A glutamate nestled between two histidines is the landmark of this site. The target is a peptidase M1 membrane alanine aminopeptidase domain-containing protein from Chloroflexota, and that glutamate belongs to the family's zinc-binding HEXXH motif. The binder is a nanobody. Nothing here is measured: the structures are models, and every effect on binding is a computational judgment of the modelled interface.

Target sequence: MTYDLYGPDTGQYGAPVAVMLESVMAHEVAHQWFYNLVGNDQIEQPWLDESLAQFATWQYYADRYGLGAANGFKASLDARWARVENADIKVGQPVSAYTAKEYSAIAYGRGALFFFALRDQMGQEKFDTFMQDYSRQYAWDIATTDGLKSLAEKDCGCDLTKLFSEWIYAK

Starting nanobody: QVQLQESGGGLVQPGGSLRLSCAASGDILRFEAMGWYRQSPGKQRELVATILFFGRPAHVYSVKGRFTISRENAKNAWYLQMNSLKPEDTGVYYCHALDFDDNESWGQGTQVTVSS

Predicted complex (target, then binder):
Amino acid sequence: MTYDLYGPDTGQYGAPVAVMLESVMAHEVAHQWFYNLVGNDQIEQPWLDESLAQFATWQYYADRYGLGAANGFKASLDARWARVENADIKVGQPVSAYTAKEYSAIAYGRGALFFFALRDQMGQEKFDTFMQDYSRQYAWDIATTDGLKSLAEKDCGCDLTKLFSEWIYAK
Amino acid sequence: QVQLQESGGGLVQPGGSLRLSCAASGDILRFEAMGWYRQSPGKQRELVATILFFGRPAHVYSVKGRFTISRENAKNAWYLQMNSLKPEDTGVYYCHALDFDDNESWGQGTQVTVSS
């Protein structure tokens, strides 16, 4: 049942209107952590709060309804990137680098998907440590893309340069 | 099929304000993104600001703190409030909409001129 929340009978990213409203509310609550507590430059690096708020929405569904519902929400992230035909448009760019369609697809879609790829490369335990350290280190401060990368590398003891060049950095 | 009509452009002195309006011929709850682009002399059309159906407003650095996009669902309209205008803001401003089926709609454009 719950893994069908994002079924094919909706008009928007495969979700009923009530489910879309809940996901919007979860996303806006996530901004209390990813913008208000951990700041970022929303013009030059919008992905830092928007992509993390989307990933936090996935975690909300996993915690509240289980992995079936969370997989439905993740499919909506896949659908956002698919609107630009899964183009290799880098996530770490300023707002001015995007059309409105690309901004929606990349900052709200591909950028959230990056955190699954990051977790896969770091492993779950180190990724969870990184997420905690990110929130603590940048509490009431300004995070940057380079700072996020460096902290993730510190917490995994691994080199993430290739992953960031494939997803985030525009050259 | 949806038609967009801009209004509110014109001539204004530096430091002045203008409010652009975009009226849609249909229900704007169908739009995934609503926005404003501008084309300055000798340049390509560029995004100025956008508001997503499920997101927060986004704007480019050059208009930070000066321009505000907003929408009014009951009137099927969205707006660009432009304050502290500079000569660099001169150009043709286009409203834009993207629906959930990847159809795009553009207005005809309204001239904004910031000059003494």

Numbering runs sequentially along each chain, with no antibody scheme, and the landmark is the target's E28. Residues belong to the nanobody unless marked as the target's. Each round is made from, and compared with, the best design so far.

## Round 1: all three CDRs

Scoring E32T, L52M, F100Y and D102N suggests much poorer binding. In the starting design, E32 and D102 form salt bridges with target R80, R83 and K101. L52 rests against target Y103, S104 and Y108, and F100 against target Q12 and Y13. The variant has no reliable pose. Removing two acids facing basic residues may hurt, but the four changes cannot be separated.

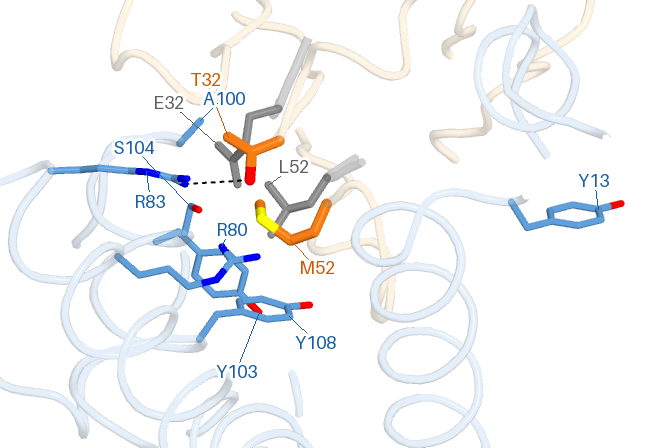
L52M and E32T near target Y13, R80, Y103 and Y108, with old side chains gray, new ones orange and target residues blue. Only one of the repeated predictions is pictured each time, with dashes for its possible hydrogen bonds; some don't hold up in repeat predictions, and the text doesn't count them.

## Round 2: along CDR2

Predicted affinity following T50M, G55E, R56I and H59W turns out far lower. T50, G55 and H59 only graze the target, whereas R56 lies against target H31 and hydrogen-bonds to it. Isoleucine cannot make that bond, and the other three changes add bulk. Either could explain why the model cannot place this variant.

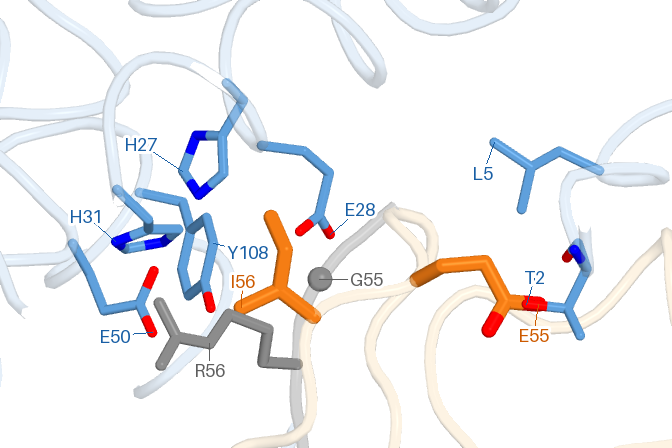
R56I and G55E near target H27, E28, H31 and E50.

## Round 3: positions 56 and 58

The pair R56S and A58I is worth a look, because it sharply impairs predicted binding. Serine is probably too short to reach target H31 as arginine does. A58 sits against target V95 and Y103, where a branched isoleucine may not fit. With no trustworthy pose, both explanations remain open.

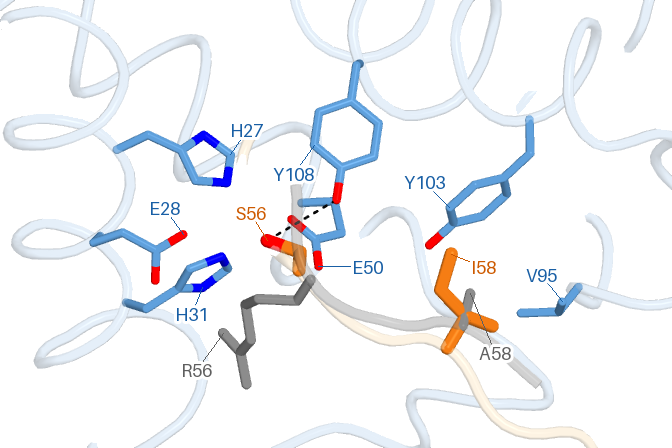
R56S and A58I near target H31, V95 and Y103.

## Round 4: positions 56 and 101

Scoring R56E with D101N points to much weaker binding, with no dependable pose. D101, in CDR3, only brushes target R83, so suspicion falls on position 56. Glutamate there would bring a negative charge toward target E28 and E50, which should repel it.

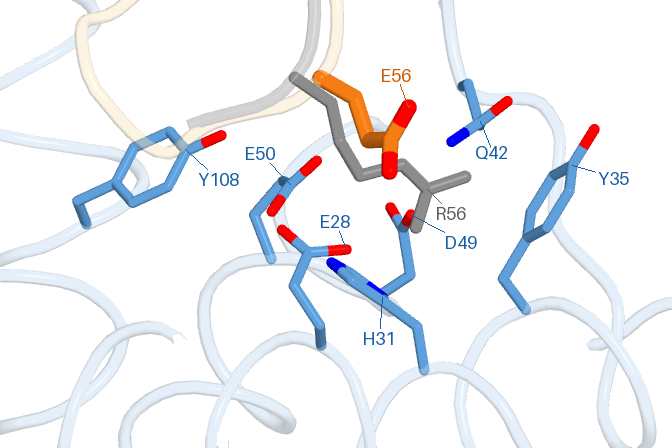
R56E near target E28, H31 and E50.

## Round 5: positions 53 and 102

Predicted affinity after F53L and D102G comes out higher. Neither residue at CDR2 position 53 makes a lasting contact. In CDR3, G102 trades the salt bridges with target R83 and K101 for a backbone hydrogen bond to that lysine. F100 gains a backbone bond to target R83, while R56 loses its bond to target H31. Glycine may let the loop settle more comfortably, and the two salt bridges appear dispensable. Both changes are carried forward.

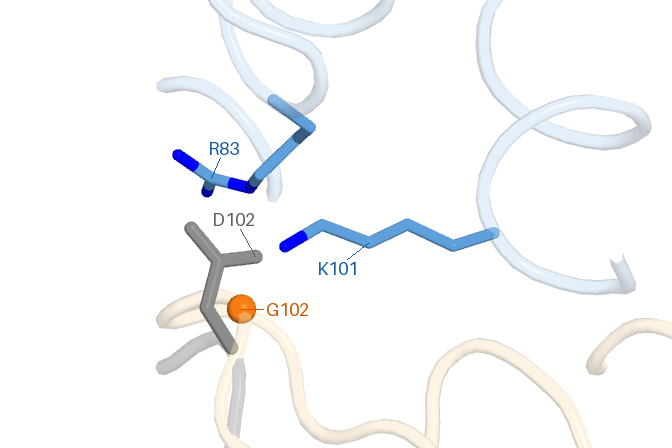
D102G beside target R83 and K101.

## Round 6: positions 29 and 54

L29S with F54W deserves a look, since it improves predicted binding. In CDR1, serine gives up leucine's contact with target Y6. In CDR2, F54 touches target M20 and V24, and tryptophan keeps both while reaching target Y13. The larger ring plausibly covers more of this hydrophobic patch, though it is not tested alone. Both changes are kept.

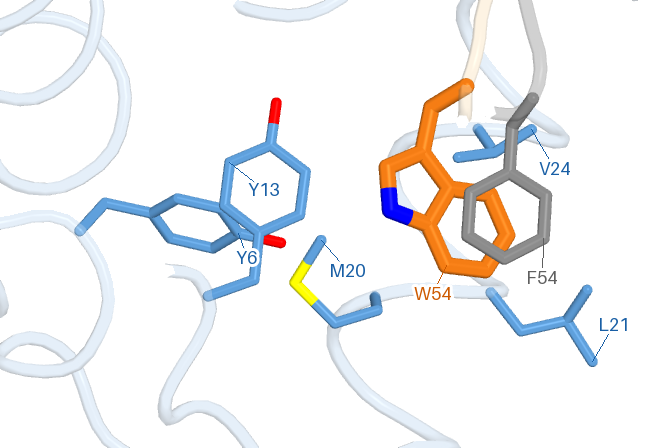
F54W among target Y13, M20 and V24.

## Round 7: CDR2 and position 101

Scoring L52R, R56S, H59F and D101L indicates far poorer binding. In the best design so far, R56 forms a salt bridge with target E28, which serine cannot replace. L52R puts a charge where leucine meets target Y103 and Y108. H59 and D101 are marginal contacts, so the first two changes are likelier causes, but no convincing pose emerges to check this.

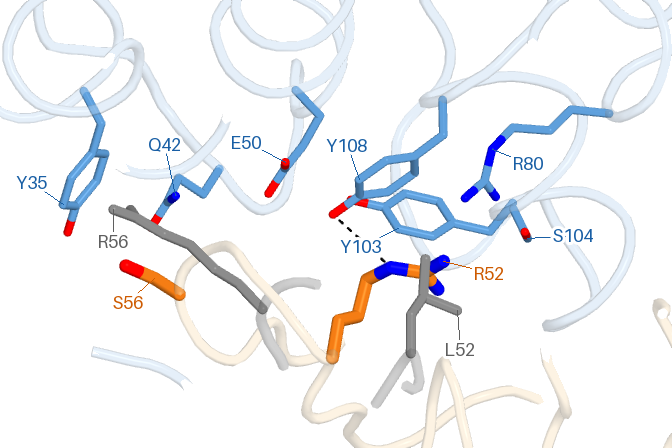
L52R and R56S near target E50, Y103 and Y108.

## Round 8: CDR2 and CDR3

Modelled affinity following G55L, A58Y, L98H and F100I falls steeply, and the pose is uncertain. Two tiny residues become bulky beside target Y108, V95 and Y103, which could crowd CDR2. The CDR3 changes also disturb L98's contact with target K101 and remove the ring lying on target Q12 and Y13.

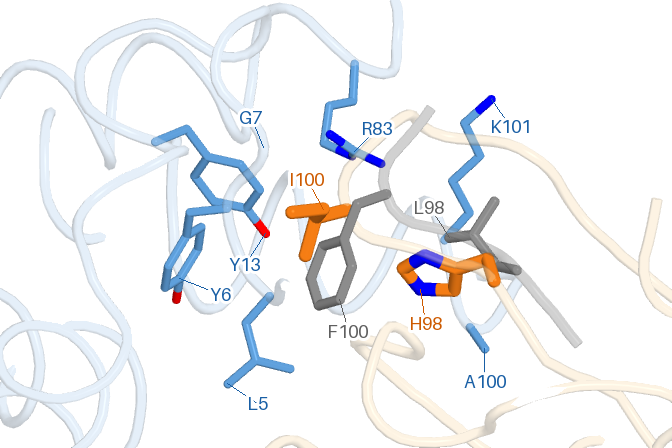
F100I and L98H near target Y13, R83 and K101.

## Round 9: positions 30, 53, 54 and 102

The set R30G, L53F, W54F and G102D merits a look, as it weakens predicted binding. Three of these restore starting residues, and position 30 has no stable contact either way. D102 regains its salt bridges and F53 picks up target M20 and V24, but F54 retains only target V24 of tryptophan's three partners. Broad coverage from position 54 may matter more than those charge pairs.

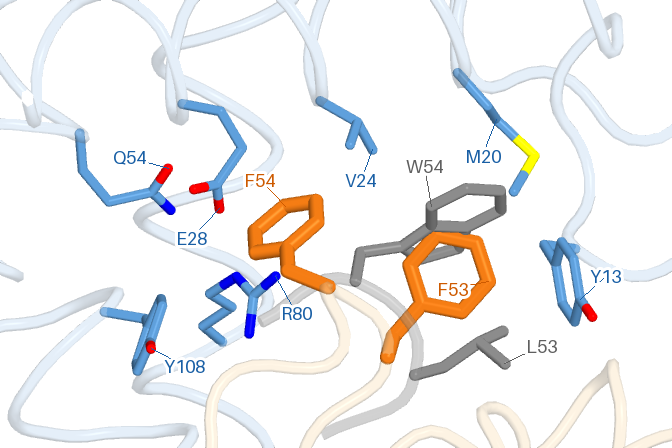
W54F and L53F near target Y13, M20 and V24.

## Round 10: positions 50 and 55

Scoring T50V and G55D suggests poorer binding. Position 50 shifts its contact from target A100 to Y103. D55 gains a hydrogen bond to target Y108, but sits close to the like charges of target E28 and E50, and R56 loses its salt bridge. Repulsion in this acidic pocket probably outweighs the new bond.

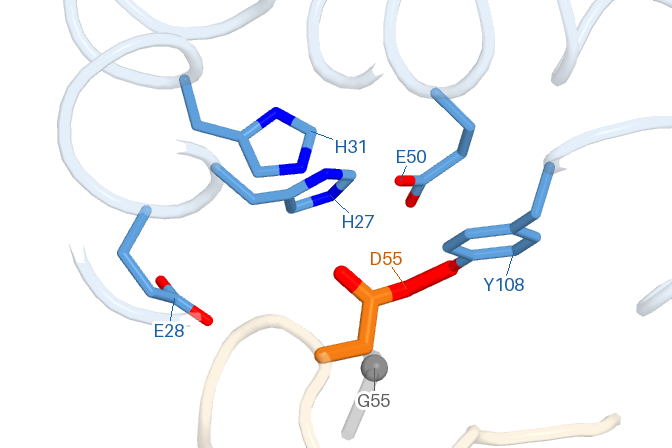
G55D near target E28, E50 and Y108.

## Round 11: positions 50, 55, 100 and 101

Computed affinity after T50V, G55A, F100W and D101F turns out much lower. V50 touches both target A100 and Y103, and A55 meets target Y108. W100 leaves target Q12 and Y13 for L5, while F101 finds target P8. These contacts do not explain so large a drop, and they show that added packing need not mean a better design.

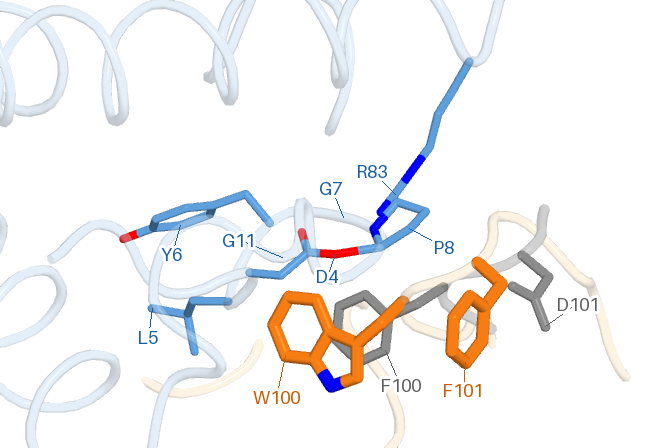
F100W and D101F near target L5, P8 and R83.

## Round 12: positions 32, 54, 56 and 101

E32T, W54P, R56H and D101L are worth examining, because together they greatly impair predicted binding. The model finds no credible pose. Proline removes tryptophan's broad surface and constrains the backbone, while histidine is shorter than arginine and mostly uncharged, a poor partner for target E28. E32's hydrogen bond to target S104 is also at risk.

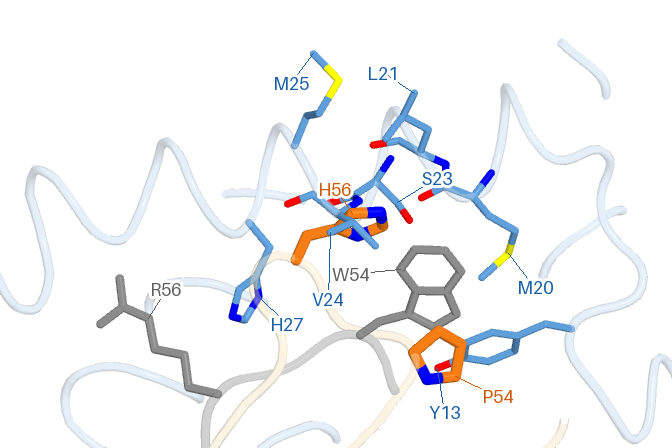
R56H and W54P laid onto the earlier design's pose, near target M20, V24 and H27.

## Round 13: positions 33, 55, 100 and 103

Scoring A33P, G55S, F100G and N103K points to better binding, and the pose shifts. In CDR1, alanine only skims target A100, whereas proline nestles against target A100 and S104. S55 lightly touches target E28 without adding a charge. G100 gives up phenylalanine's contacts, and position 103 stays out of contact.

Elsewhere, framework L47 reaches target A100, T50 moves from target A100 to Y103, and L53 meets target V24, while E32 loses its bond to target S104. The gain may come from this reseating, and no single change can take the credit. All four are carried forward.

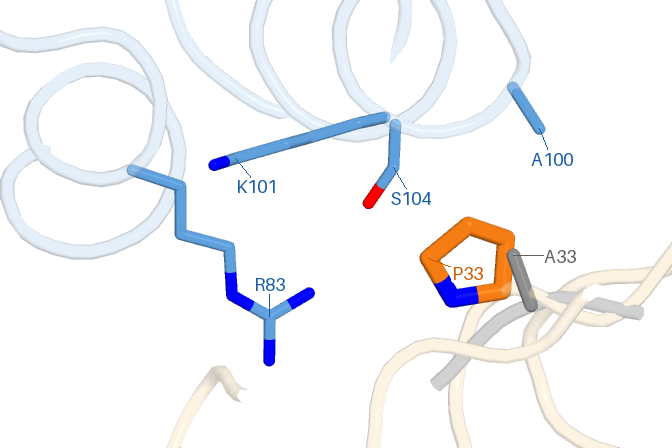
A33P beside target A100 and S104.

## Round 14: positions 52 and 57

Predicted affinity following L52F and P57L is far lower, with no secure pose. Phenylalanine may be too large for leucine's slot among target Y103, S104 and Y108. P57 makes no lasting contact, but replacing it could loosen CDR2.

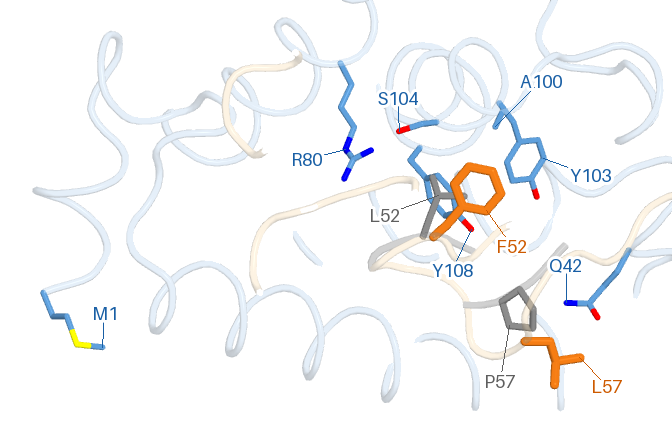
L52F and P57L near target Y103, S104 and Y108.

## Round 15: positions 31 and 52

F31Y with L52Y repays a look, since it severely weakens predicted binding and leaves the pose undetermined. F31, in CDR1, has no consistent contact and gains only a hydroxyl, so position 52 is the likelier cause. Methionine, arginine, phenylalanine and tyrosine there all accompany large losses, suggesting a space closely matched to leucine.

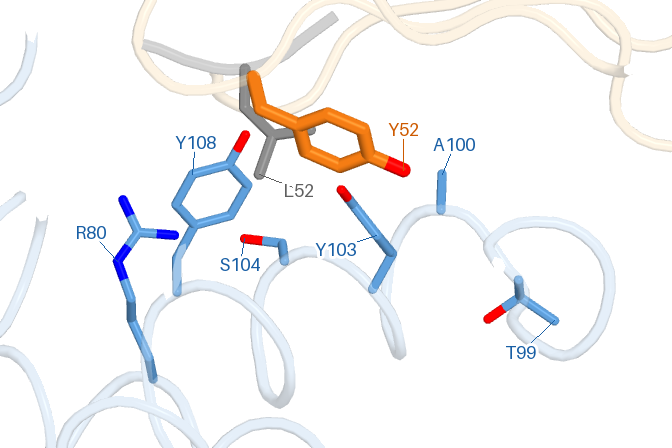
L52Y near target Y103, S104 and Y108.

## Round 16: positions 53 and 54

Scoring L53V and W54Y suggests weaker binding. In the best design so far, L53 contacts target Y13, V24, H27 and Y108, and W54 covers target V17, M20 and L21. The smaller replacements reach only target V24, valine just barely. T50 regains target A100, but R56 stops packing against target E50 and Y108. Shrinking the pair seems to leave the hydrophobic patch underfilled.

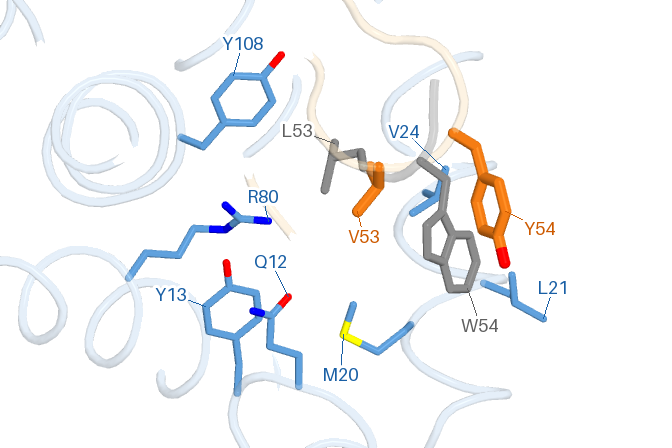
W54Y and L53V near target Y13, M20, L21 and V24.

## What the target wants

The best design overall comes from round 13 and carries L29S, A33P, F53L, F54W, G55S, F100G, D102G and N103K. Its interface is modelled with confidence, and it is predicted to bind far better than the starting design.

Final nanobody: QVQLQESGGGLVQPGGSLRLSCAASGDISRFEPMGWYRQSPGKQRELVATILLWSRPAHVYSVKGRFTISRENAKNAWYLQMNSLKPEDTGVYYCHALDGDGKESWGQGTQVTVSS

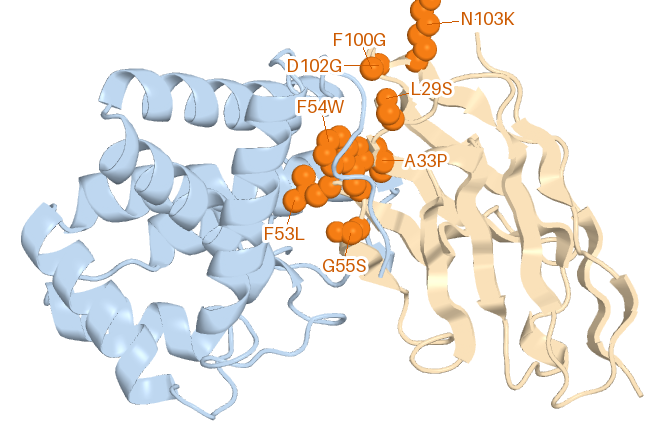
The final complex, with the target pale blue, the nanobody pale orange and side chains that differ from the start as orange spheres.

The predictions favor an interface centered on CDR2. They prefer leucine at 52 between target Y103 and Y108, with leucine at 53 and tryptophan at 54 covering the hydrophobic surface from target V17 to V24. Position 56 appears to need arginine, whose long, positive side chain pairs with target E28 and E50 and hydrogen-bonds to target H31. Positions 55 and 58 do best small, with 55 uncharged.

Around that core, P33, Y37 and L47 gather on target A100, and T50 meets target Y103. E32 pairs with target R80, L98 rests on target K101, and framework V60, Y61 and K64 touch target S96 and I43. CDR3 can manage with glycine at 100 and 102.

The predictions discourage acids near target E28 and E50, rings at 52, bulk at 58, smaller side chains at 54 and any replacement of R56. Since every round combines changes, each of these preferences is an inference from the overall pattern.